# Designing a nanobody against a Pseudonocardiaceae M50B-like peptidase

This site on an M50B-like peptidase from Pseudonocardiaceae mixes hydrophobic side chains with acidic and basic ones on a mostly helical surface. A binder has to cover the nonpolar parts while compensating any charged groups that it shields from water. None of the designs here has been made or assayed, so all structures and outcomes are computed.

Target sequence: MATDPEIAFNRLITAHHEAGHAIAHLVAGGRVQSVKIISTYHGVMTPREHEPAPDNVLGWLVMILAGHEAAARYVAKNGYGLGTARRLTRDGAASDLAGFRRFARGTGISEAHARREAARLVSRHWGRVHRAALRLDKAGRLSGSQL

Starting nanobody: QVQLVESGGGLVQAGGSLRLSCAVSGRTSDIGLVGWFRQAPGKEREFVAGINWINGYTYVADSAKGRFTISRDNAKNSVYLQMDSLKPEDTALYYCAALLSLNIEYLTRASGKLYWGQGTQVTVSS

In silico complex, binder last:
Amino acid sequence: MATDPEIAFNRLITAHHEAGHAIAHLVAGGRVQSVKIISTYHGVMTPREHEPAPDNVLGWLVMILAGHEAAARYVAKNGYGLGTARRLTRDGAASDLAGFRRFARGTGISEAHARREAARLVSRHWGRVHRAALRLDKAGRLSGSQL
Amino acid sequence: QVQLVESGGGLVQAGGSLRLSCAVSGRTSDIGLVGWFRQAPGKEREFVAGINWINGYTYVADSAKGRFTISRDNAKNSVYLQMDSLKPEDTALYYCAALLSLNIEYLTRASGKLYWGQGTQVTVSS
């Protein structure tokens, strides 16, 4: 049975969001337990770590923002300007932004700085993010070794 | 910041057709989805059909599948609802709305940041 194209498009947005978290976390030296699509608009990347390493808080903050940046980049590759793509995918990143604010408190690291770094990381690793997202879309769930 | 104006409603006999238009103006570059809704007297407003503003993908409610088609004309910043095989049960005030998100669940629930038109009346006689 063919999936509705708009639903399929949004599932891929969710898949790229979670793949962005996962790849950014791996690049920062972290470990990924799993990444899952729960529903069309809801996914979860579960790191094995529960908090940032004391000497790499920036990497953790970048990982938090990389989900939205990957989603936005995917949308931008589908006929949108990047600014518009970021705005249109903001709803899916609300909990990430709340998490960013909690972990950034007291660090001196601004959202703008971390977002620039997340965008750069996602761009540099796009092939890996995109392939992970496609695998995630097909499988529904990946372990860290499958990324 | 987005304005929508519906037109094309009217009186039609059962089995007939109507084409509704939704002219969209303002900050149209921020629109993710556009949808058609309807509200019959004494009933809740319900989702009819939606379209992605940029890529043109559509999503049609079960009650309208096979009879209604949503489309867009990018040059005219307009969205259309072609309604065929109309039934008296389709009698309602029809609204278009623009959503500043790509989440179709927000559209179908009429939630999130939405801009609404004024509505156009469709009356289907027996």
């Amino acid at each position: 049975m063919a999936t509705d194209p708009e639903i399929a498009f949004n599932r891929l947005i969710t898949a790229h969001h979670e793949a962005g978290h996962a790849i950014a976390h791996l690049v920062a030296g972290g470990r990924v337990q799993s990444v899952k699509i729960i529903s069309t608009y809801h996914g979860v990347m579960t790191p094995r770590e529960h908090e940032p390493a004391p000497d790499n808080v920036l990497g953790w903050l970048v990982m938090i923002l990389a989900g939205h940046e990957a989603a936005a980049r995917y949308v931008a590759k589908n006929g949108y300007g990047l600014g518009t793509a970021r705005r249109l995918t903001r709803d899916g990143a609300a909990s990430d932004l709340a998490g960013f604010r909690r972990f950034a408190r007291g660090t001196g690291i601004s959202e703008a700085h971390a977002r620039r770094e997340a965008a750069r990381l996602v761009s540099r690793h796009w092939g890996r993010v995109h392939r992970a997202a496609l695998r995630l879309d097909k499988a529904g769930r990946l372990s860290g070794s499958q990324l | 910041q987005v304005q929508l104006v519906e037109s094309g409603g009217g009186l039609v006999q059962a089995g007939g057709s109507l084409r509704l238009s939704c002219a969209v103006s303002g900050r149209t570059s921020d629109i993710g989805l556009v949808g058609w809704f309807r509200q019959a007297p004494g009933k809740e407003r319900e989702f009819v059909a939606g379209i992605n503003w940029i890529n043109g993908y559509t999503y049609v409610a079960d009650s309208a599948k096979g009879r209604f088609t949503i489309s867009r004309d990018n040059a005219k910043n307009s969205v259309y609802l072609q309604m065929d095989s109309l039934k008296p049960e389709d009698t309602a005030l029809y609204y278009c709305a623009a959503l500043l998100s790509l989440n179709i669940e927000y559209l179908t629930r009429a939630s999130g940041k939405l801009y609404w038109g004024q509505g156009t009346q469709v009356t289907v006689s027996s």

Residues are numbered sequentially along each chain, not by an antibody scheme. In the starting model, the binder's CDR1 pairs D30 with target R87, and CDR2 lies across target D4, P5, E6 and Y80. CDR3 sets L102 against target V75 and L88, and also reaches target E6, N10, Y41 and D91. Each trial mutates the template, meaning the best binder so far.

## 1. Y57F/L100W

Y57F/L100W scores about level with the starting design and is not kept. Without its hydroxyl, the binder's ring at 57 still rests on target P5 and E6, and also reaches F9. Binder position 100 only grazes target L88 as either leucine or tryptophan, so the added bulk appears to find little use.

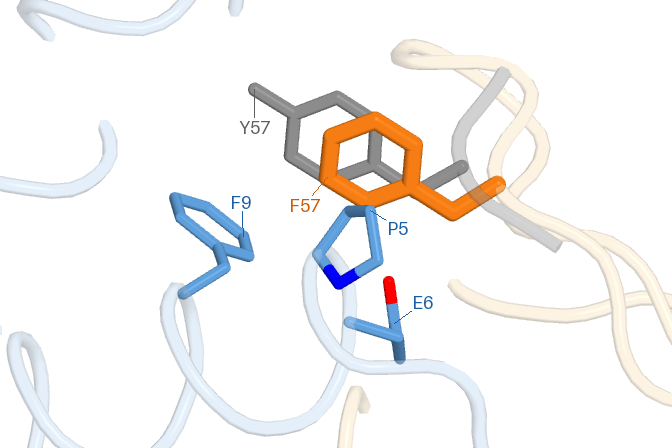
Y57F beside target P5, E6 and F9, with the old side chain gray, the new one orange and the target's residues blue. Each close-up shows one of several predicted models, with close polar atoms joined by dashes; the discussion ignores those that don't recur across predictions.

## 2. N52H/L100F

N52H/L100F is about as likely to bind as the template, by the model, and the template stays. Binder N52 hydrogen-bonds to target E6 and Y80, whereas histidine simply lies against E6 and F9. Binder F100 remains peripheral, and D30 gains a hydrogen bond to target T84. The gains and losses may cancel.

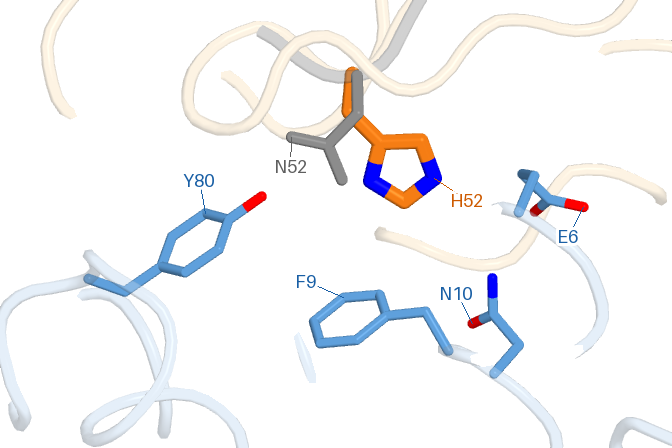
N52H with target E6, F9, N10 and Y80.

## 3. L102D

L102D scores far below the template and is dropped. The binder's leucine touches target V75 and L88 while its backbone hydrogen-bonds to target N10. With aspartate, the model cannot place the nanobody reliably. A likely reason is the cost of moving a carboxylate out of water and into nonpolar surroundings.

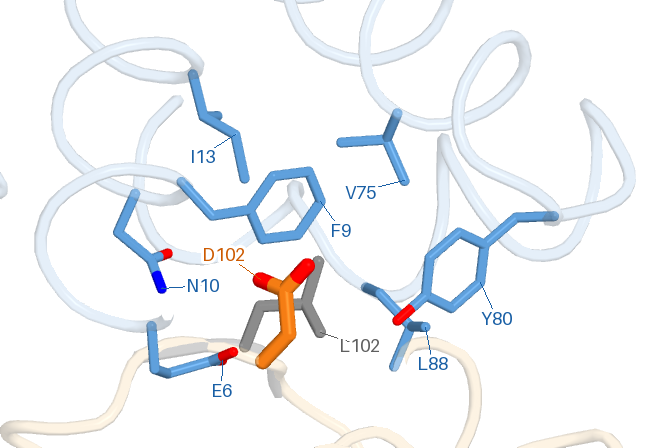
L102D laid onto the template's pose, among target residues including N10, V75 and L88.

## 4. N52H/L102N

By the model, N52H/L102N is far less likely to bind, and it is discarded. No dependable complex emerges, so the new contacts are unknown. Since H52 is tolerated in trial 2, suspicion falls on binder N102. That would suggest that even an uncharged polar group is a poor substitute for leucine here, although the pair does not isolate it.

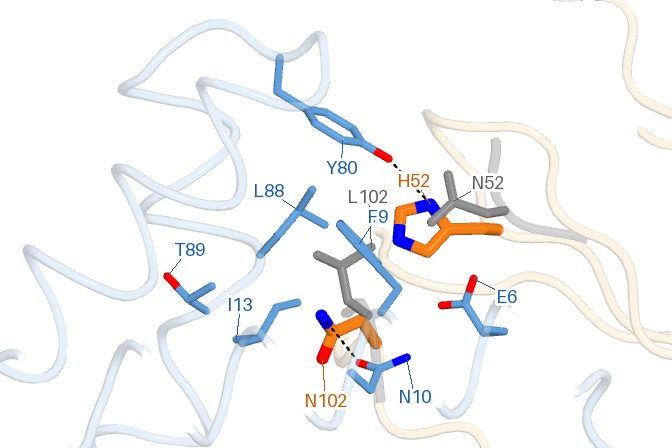
N52H/L102N with target residues including E6, F9, Y80 and L88.

## 5. D30Y/S101G

D30Y/S101G scores far below the template, which stands. The mutations remove the side chains behind two polar links, binder D30's salt bridge to target R87 and binder S101's hydrogen bond to target D91. The variant has no trustworthy placement. Glycine might also loosen the loop beside binder L102, but either mutation could be responsible.

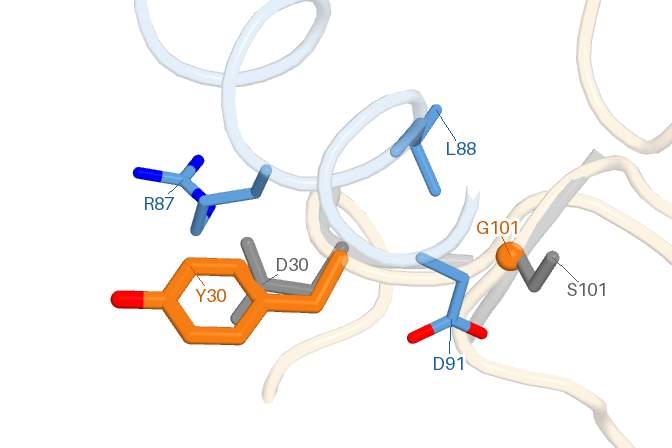
D30Y/S101G near target R87, L88 and D91.

## 6. I104Y/Y106L

I104Y/Y106L scores above the template and replaces it. Both positions keep their partners: binder 104 touches target E6 and makes a backbone hydrogen bond to Y41, while binder 106 rests against target D91. The new contact is a hydrogen bond between the backbones of binder L102 and target L88. The pair may therefore help by changing how CDR3 sits.

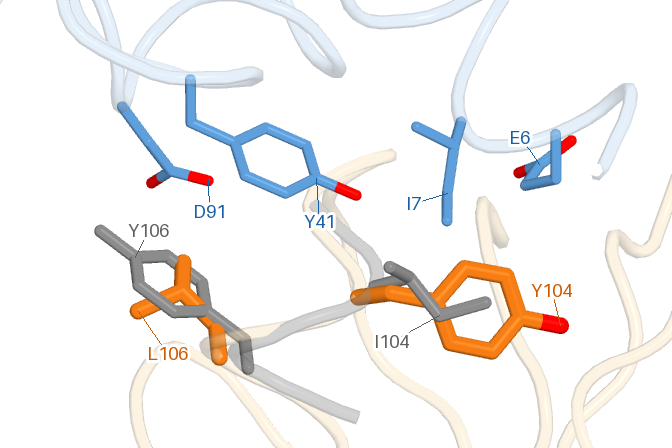
I104Y/Y106L with target E6, I7, Y41 and D91.

## 7. N52R/I54F

N52R/I54F is more likely to bind, by the model, and both mutations carry forward. At binder 52, hydrogen bonds to target E6 and Y80 give way to a salt bridge with E6 and contact with F9. Arginine plausibly suits this spot because it offers a positive tip to the acid and a long stem to the ring. Binder F54 covers target G79 as well as Y80.

The pair prevails even though binder R27 approaches the like-charged target R87 and binder L102 loses contact with target Y80.

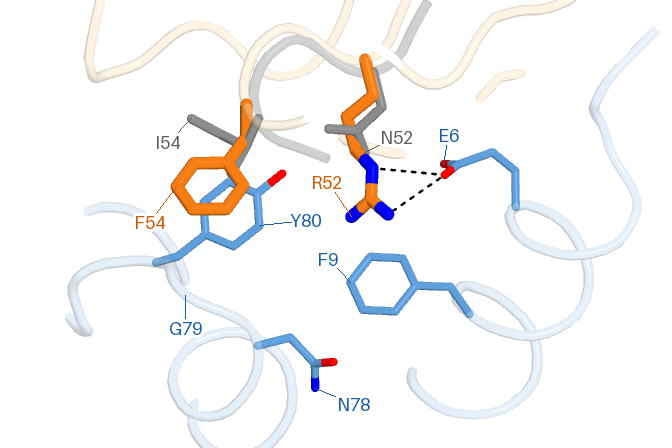
N52R/I54F beside target E6, F9, N78, G79 and Y80.

## 8. Y57N

Y57N alone scores above the template and is adopted. The binder's tyrosine lies over target P5 and E6; asparagine gives up P5 but adds a hydrogen bond to E6. A small amide donor appears to serve this carboxylate better than a ring does. The close approach of binder R27 to target R87 also disappears, which may contribute.

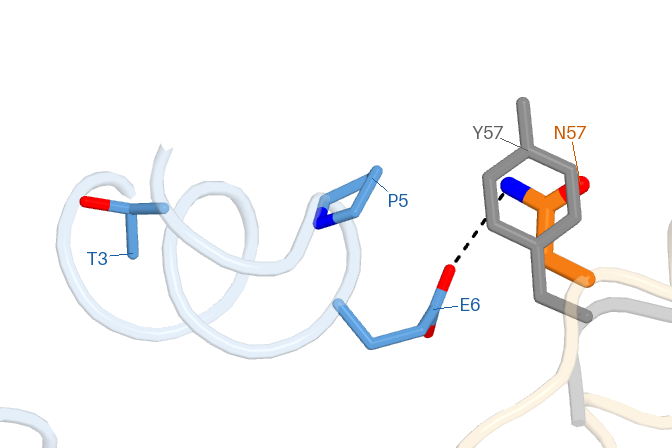
Y57N with target T3, P5 and E6.

## 9. T58N/Y104L

With T58N/Y104L, the model finds binding more likely, and this design becomes the template. Binder 58 only brushes target D4 and E6, before and after. Binder L104 keeps contact with target E6 and nestles against Y41, and its backbone hydrogen bond moves from target Y41 to N10. This rearrangement makes 104 the more plausible source of the gain, though the mutations are not tried separately.

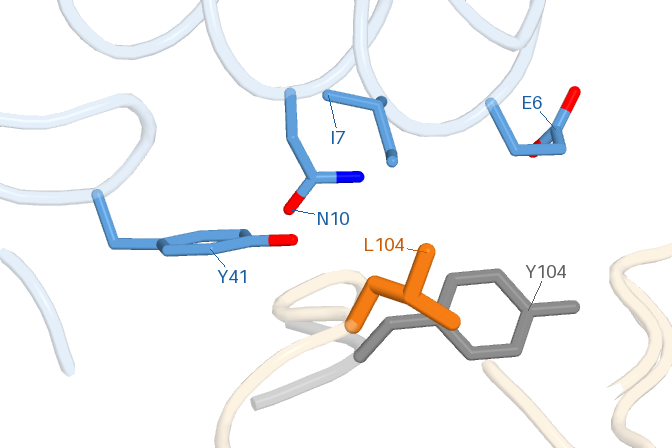
Y104L among target E6, I7, N10 and Y41.

## 10. R52V/N57Y

R52V/N57Y scores far below the template and is set aside. Both new side chains touch target E6 and F9, and the tyrosine also reaches P5, but the salt bridge and hydrogen bond to E6 are gone. Covering an acid while removing its polar partners is probably costly.

Elsewhere, binder Y59, L102 and N103 lose their respective contacts with target I7, Y80 and D91. A new backbone hydrogen bond from binder L104 to target Y41 does not compensate.

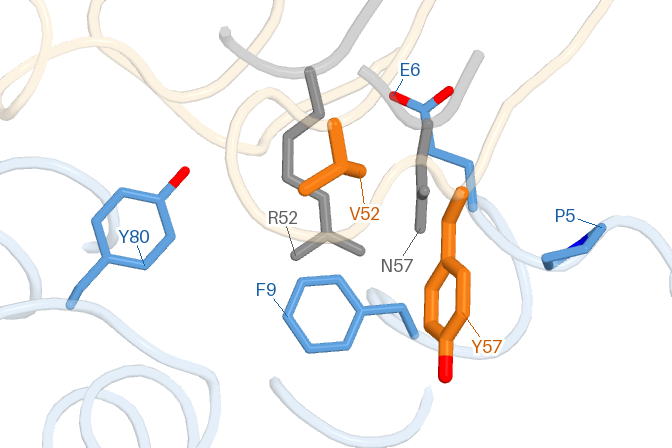
R52V/N57Y with target P5, E6, F9 and Y80.

## 11. R52N/L104I

R52N/L104I, which restores two starting residues, is far less likely to bind by the model and is not kept. Binder N52 trades the salt bridge for hydrogen bonds to target E6 and Y80. Binder I104 leaves target E6, and its backbone bond switches from N10 to Y41. Binder L102 also loses target I13 and Y80, while binder R27 again nears target R87. The result is consistent with a preference for positive charge at 52, but the changes in CDR3 could matter as much.

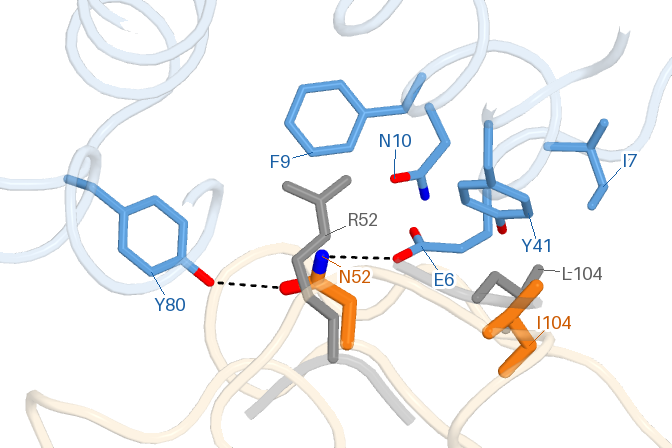
R52N/L104I with target residues including E6, N10, Y41 and Y80.

## 12. F54N/E105K

F54N/E105K scores on a par with the template, which is retained. Binder N54 stays against target Y80 and hydrogen-bonds to it and to the backbone of G79, perhaps making up for the lost ring. Binder 105 touches target Y41 with either charge, suggesting that this contact depends little on the charged tip.

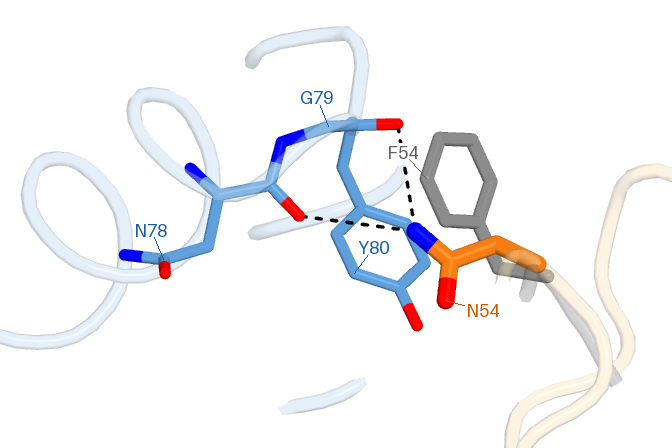
F54N beside target N78, G79 and Y80.

## 13. L100E/S101N

The model rates L100E/S101N less likely to bind, so it is dropped. Binder N101 preserves the hydrogen bond to target D91 and lies against that residue, while binder E100 stays at the fringe of target R87 and L88. Binder L102 loses target I13, and binder R52 gains contact with target E6. These contacts do not clearly explain the decline.

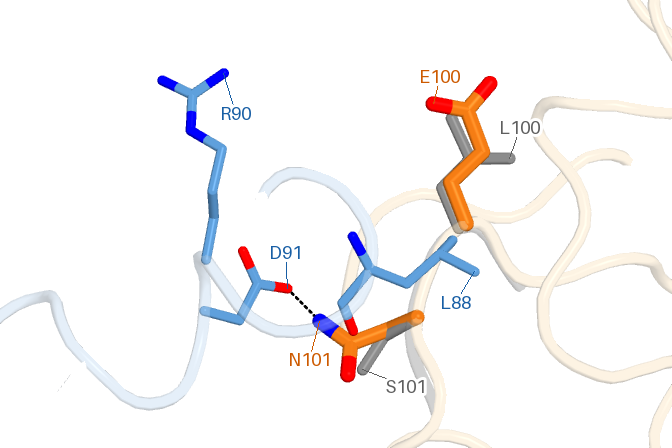
L100E/S101N near target L88, R90 and D91.

## 14. N57F

N57F scores below the template, and asparagine stays. The binder's phenylalanine touches target P5 but cannot donate a hydrogen bond to E6. Together with trial 8, this single mutation supports the inference that the amide's bond to E6 is worth more than an aromatic contact with P5.

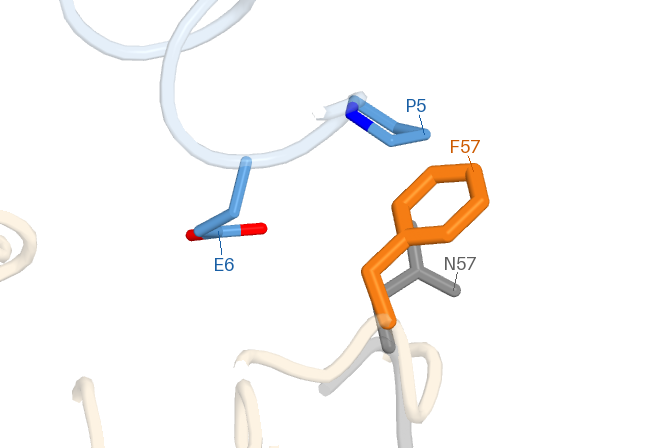
N57F with target P5 and E6.

## 15. Y59K

Y59K makes binding less likely, by the model, and is rejected. The binder's tyrosine lies against target D4 and I7, whereas lysine finds no stable partner despite the nearby acid. Binder L102 also loses target I13 and Y80, binder N103 loses its bond to target D91, and binder R27 nears target R87. The ring may help to seat the wider interface.

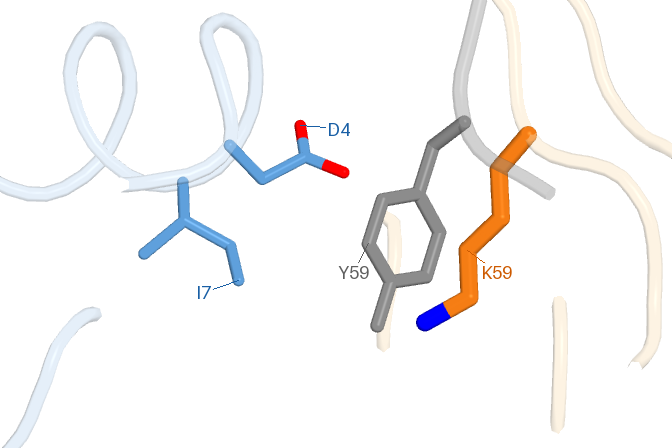
Y59K beside target D4 and I7.

## 16. D30E

D30E scores about the same as the template and is not adopted. The binder's longer acid loses the salt bridge to target R87 and merely skims target L88. That bridge therefore seems dispensable in this template, which cautions against blaming its loss alone for trial 5.

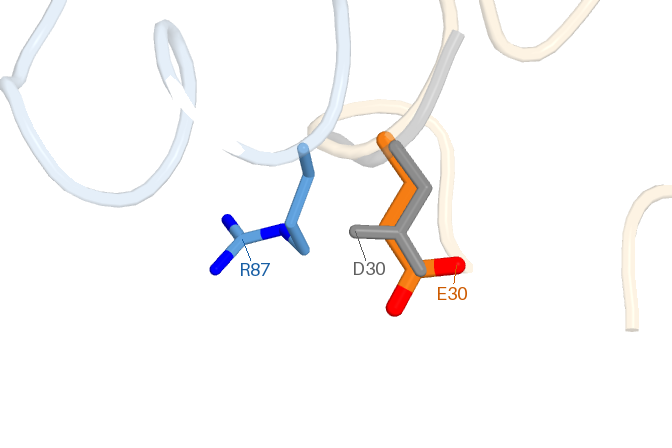
D30E with target R87.

## The best design and what the target favors

The best design is the template from trial 9, which scores far above the start and carries N52R/I54F/Y57N/T58N/I104L/Y106L.

Final sequence: QVQLVESGGGLVQAGGSLRLSCAVSGRTSDIGLVGWFRQAPGKEREFVAGIRWFNGNNYVADSAKGRFTISRDNAKNSVYLQMDSLKPEDTALYYCAALLSLNLELLTRASGKLYWGQGTQVTVSS

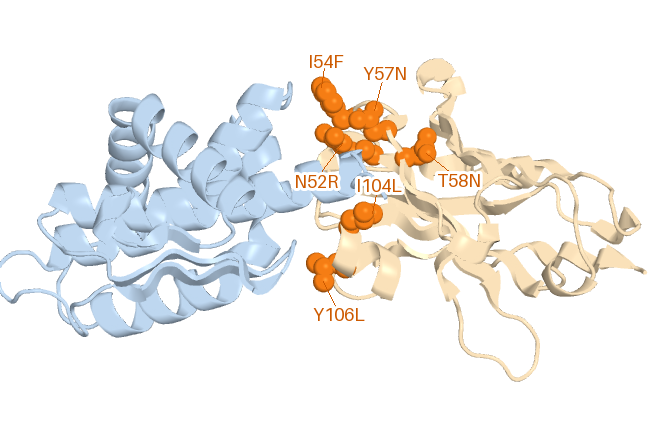
The final complex, with the target pale blue, the binder pale orange and the side chains that differ from the start as orange spheres.

The predictions favor a hydrophobic anchor in CDR3 combined with polar partners for target E6 in CDR2. The anchor is binder L102, which sits among target F9, I13, V75, Y80 and L88, with backbone hydrogen bonds to N10 and L88. Target E6 is best served by arginine at binder 52 and asparagine at 57, while tyrosine at binder 59 covers target D4 and I7.

Leucines at binder 104 and 106 are favored too, though only as parts of paired mutations, and the small polar binder residues S101 and N103 hydrogen-bond to target D91. There appears to be more freedom at binder 54 and 105, and either acid serves at 30.

The predictions argue against a polar or acidic residue at binder 102, a ring at 57, lysine at 59, and stripping target E6 of its polar partners. They also disfavor the pairs D30Y/S101G, R52N/L104I and L100E/S101N, without showing which mutation in each is responsible.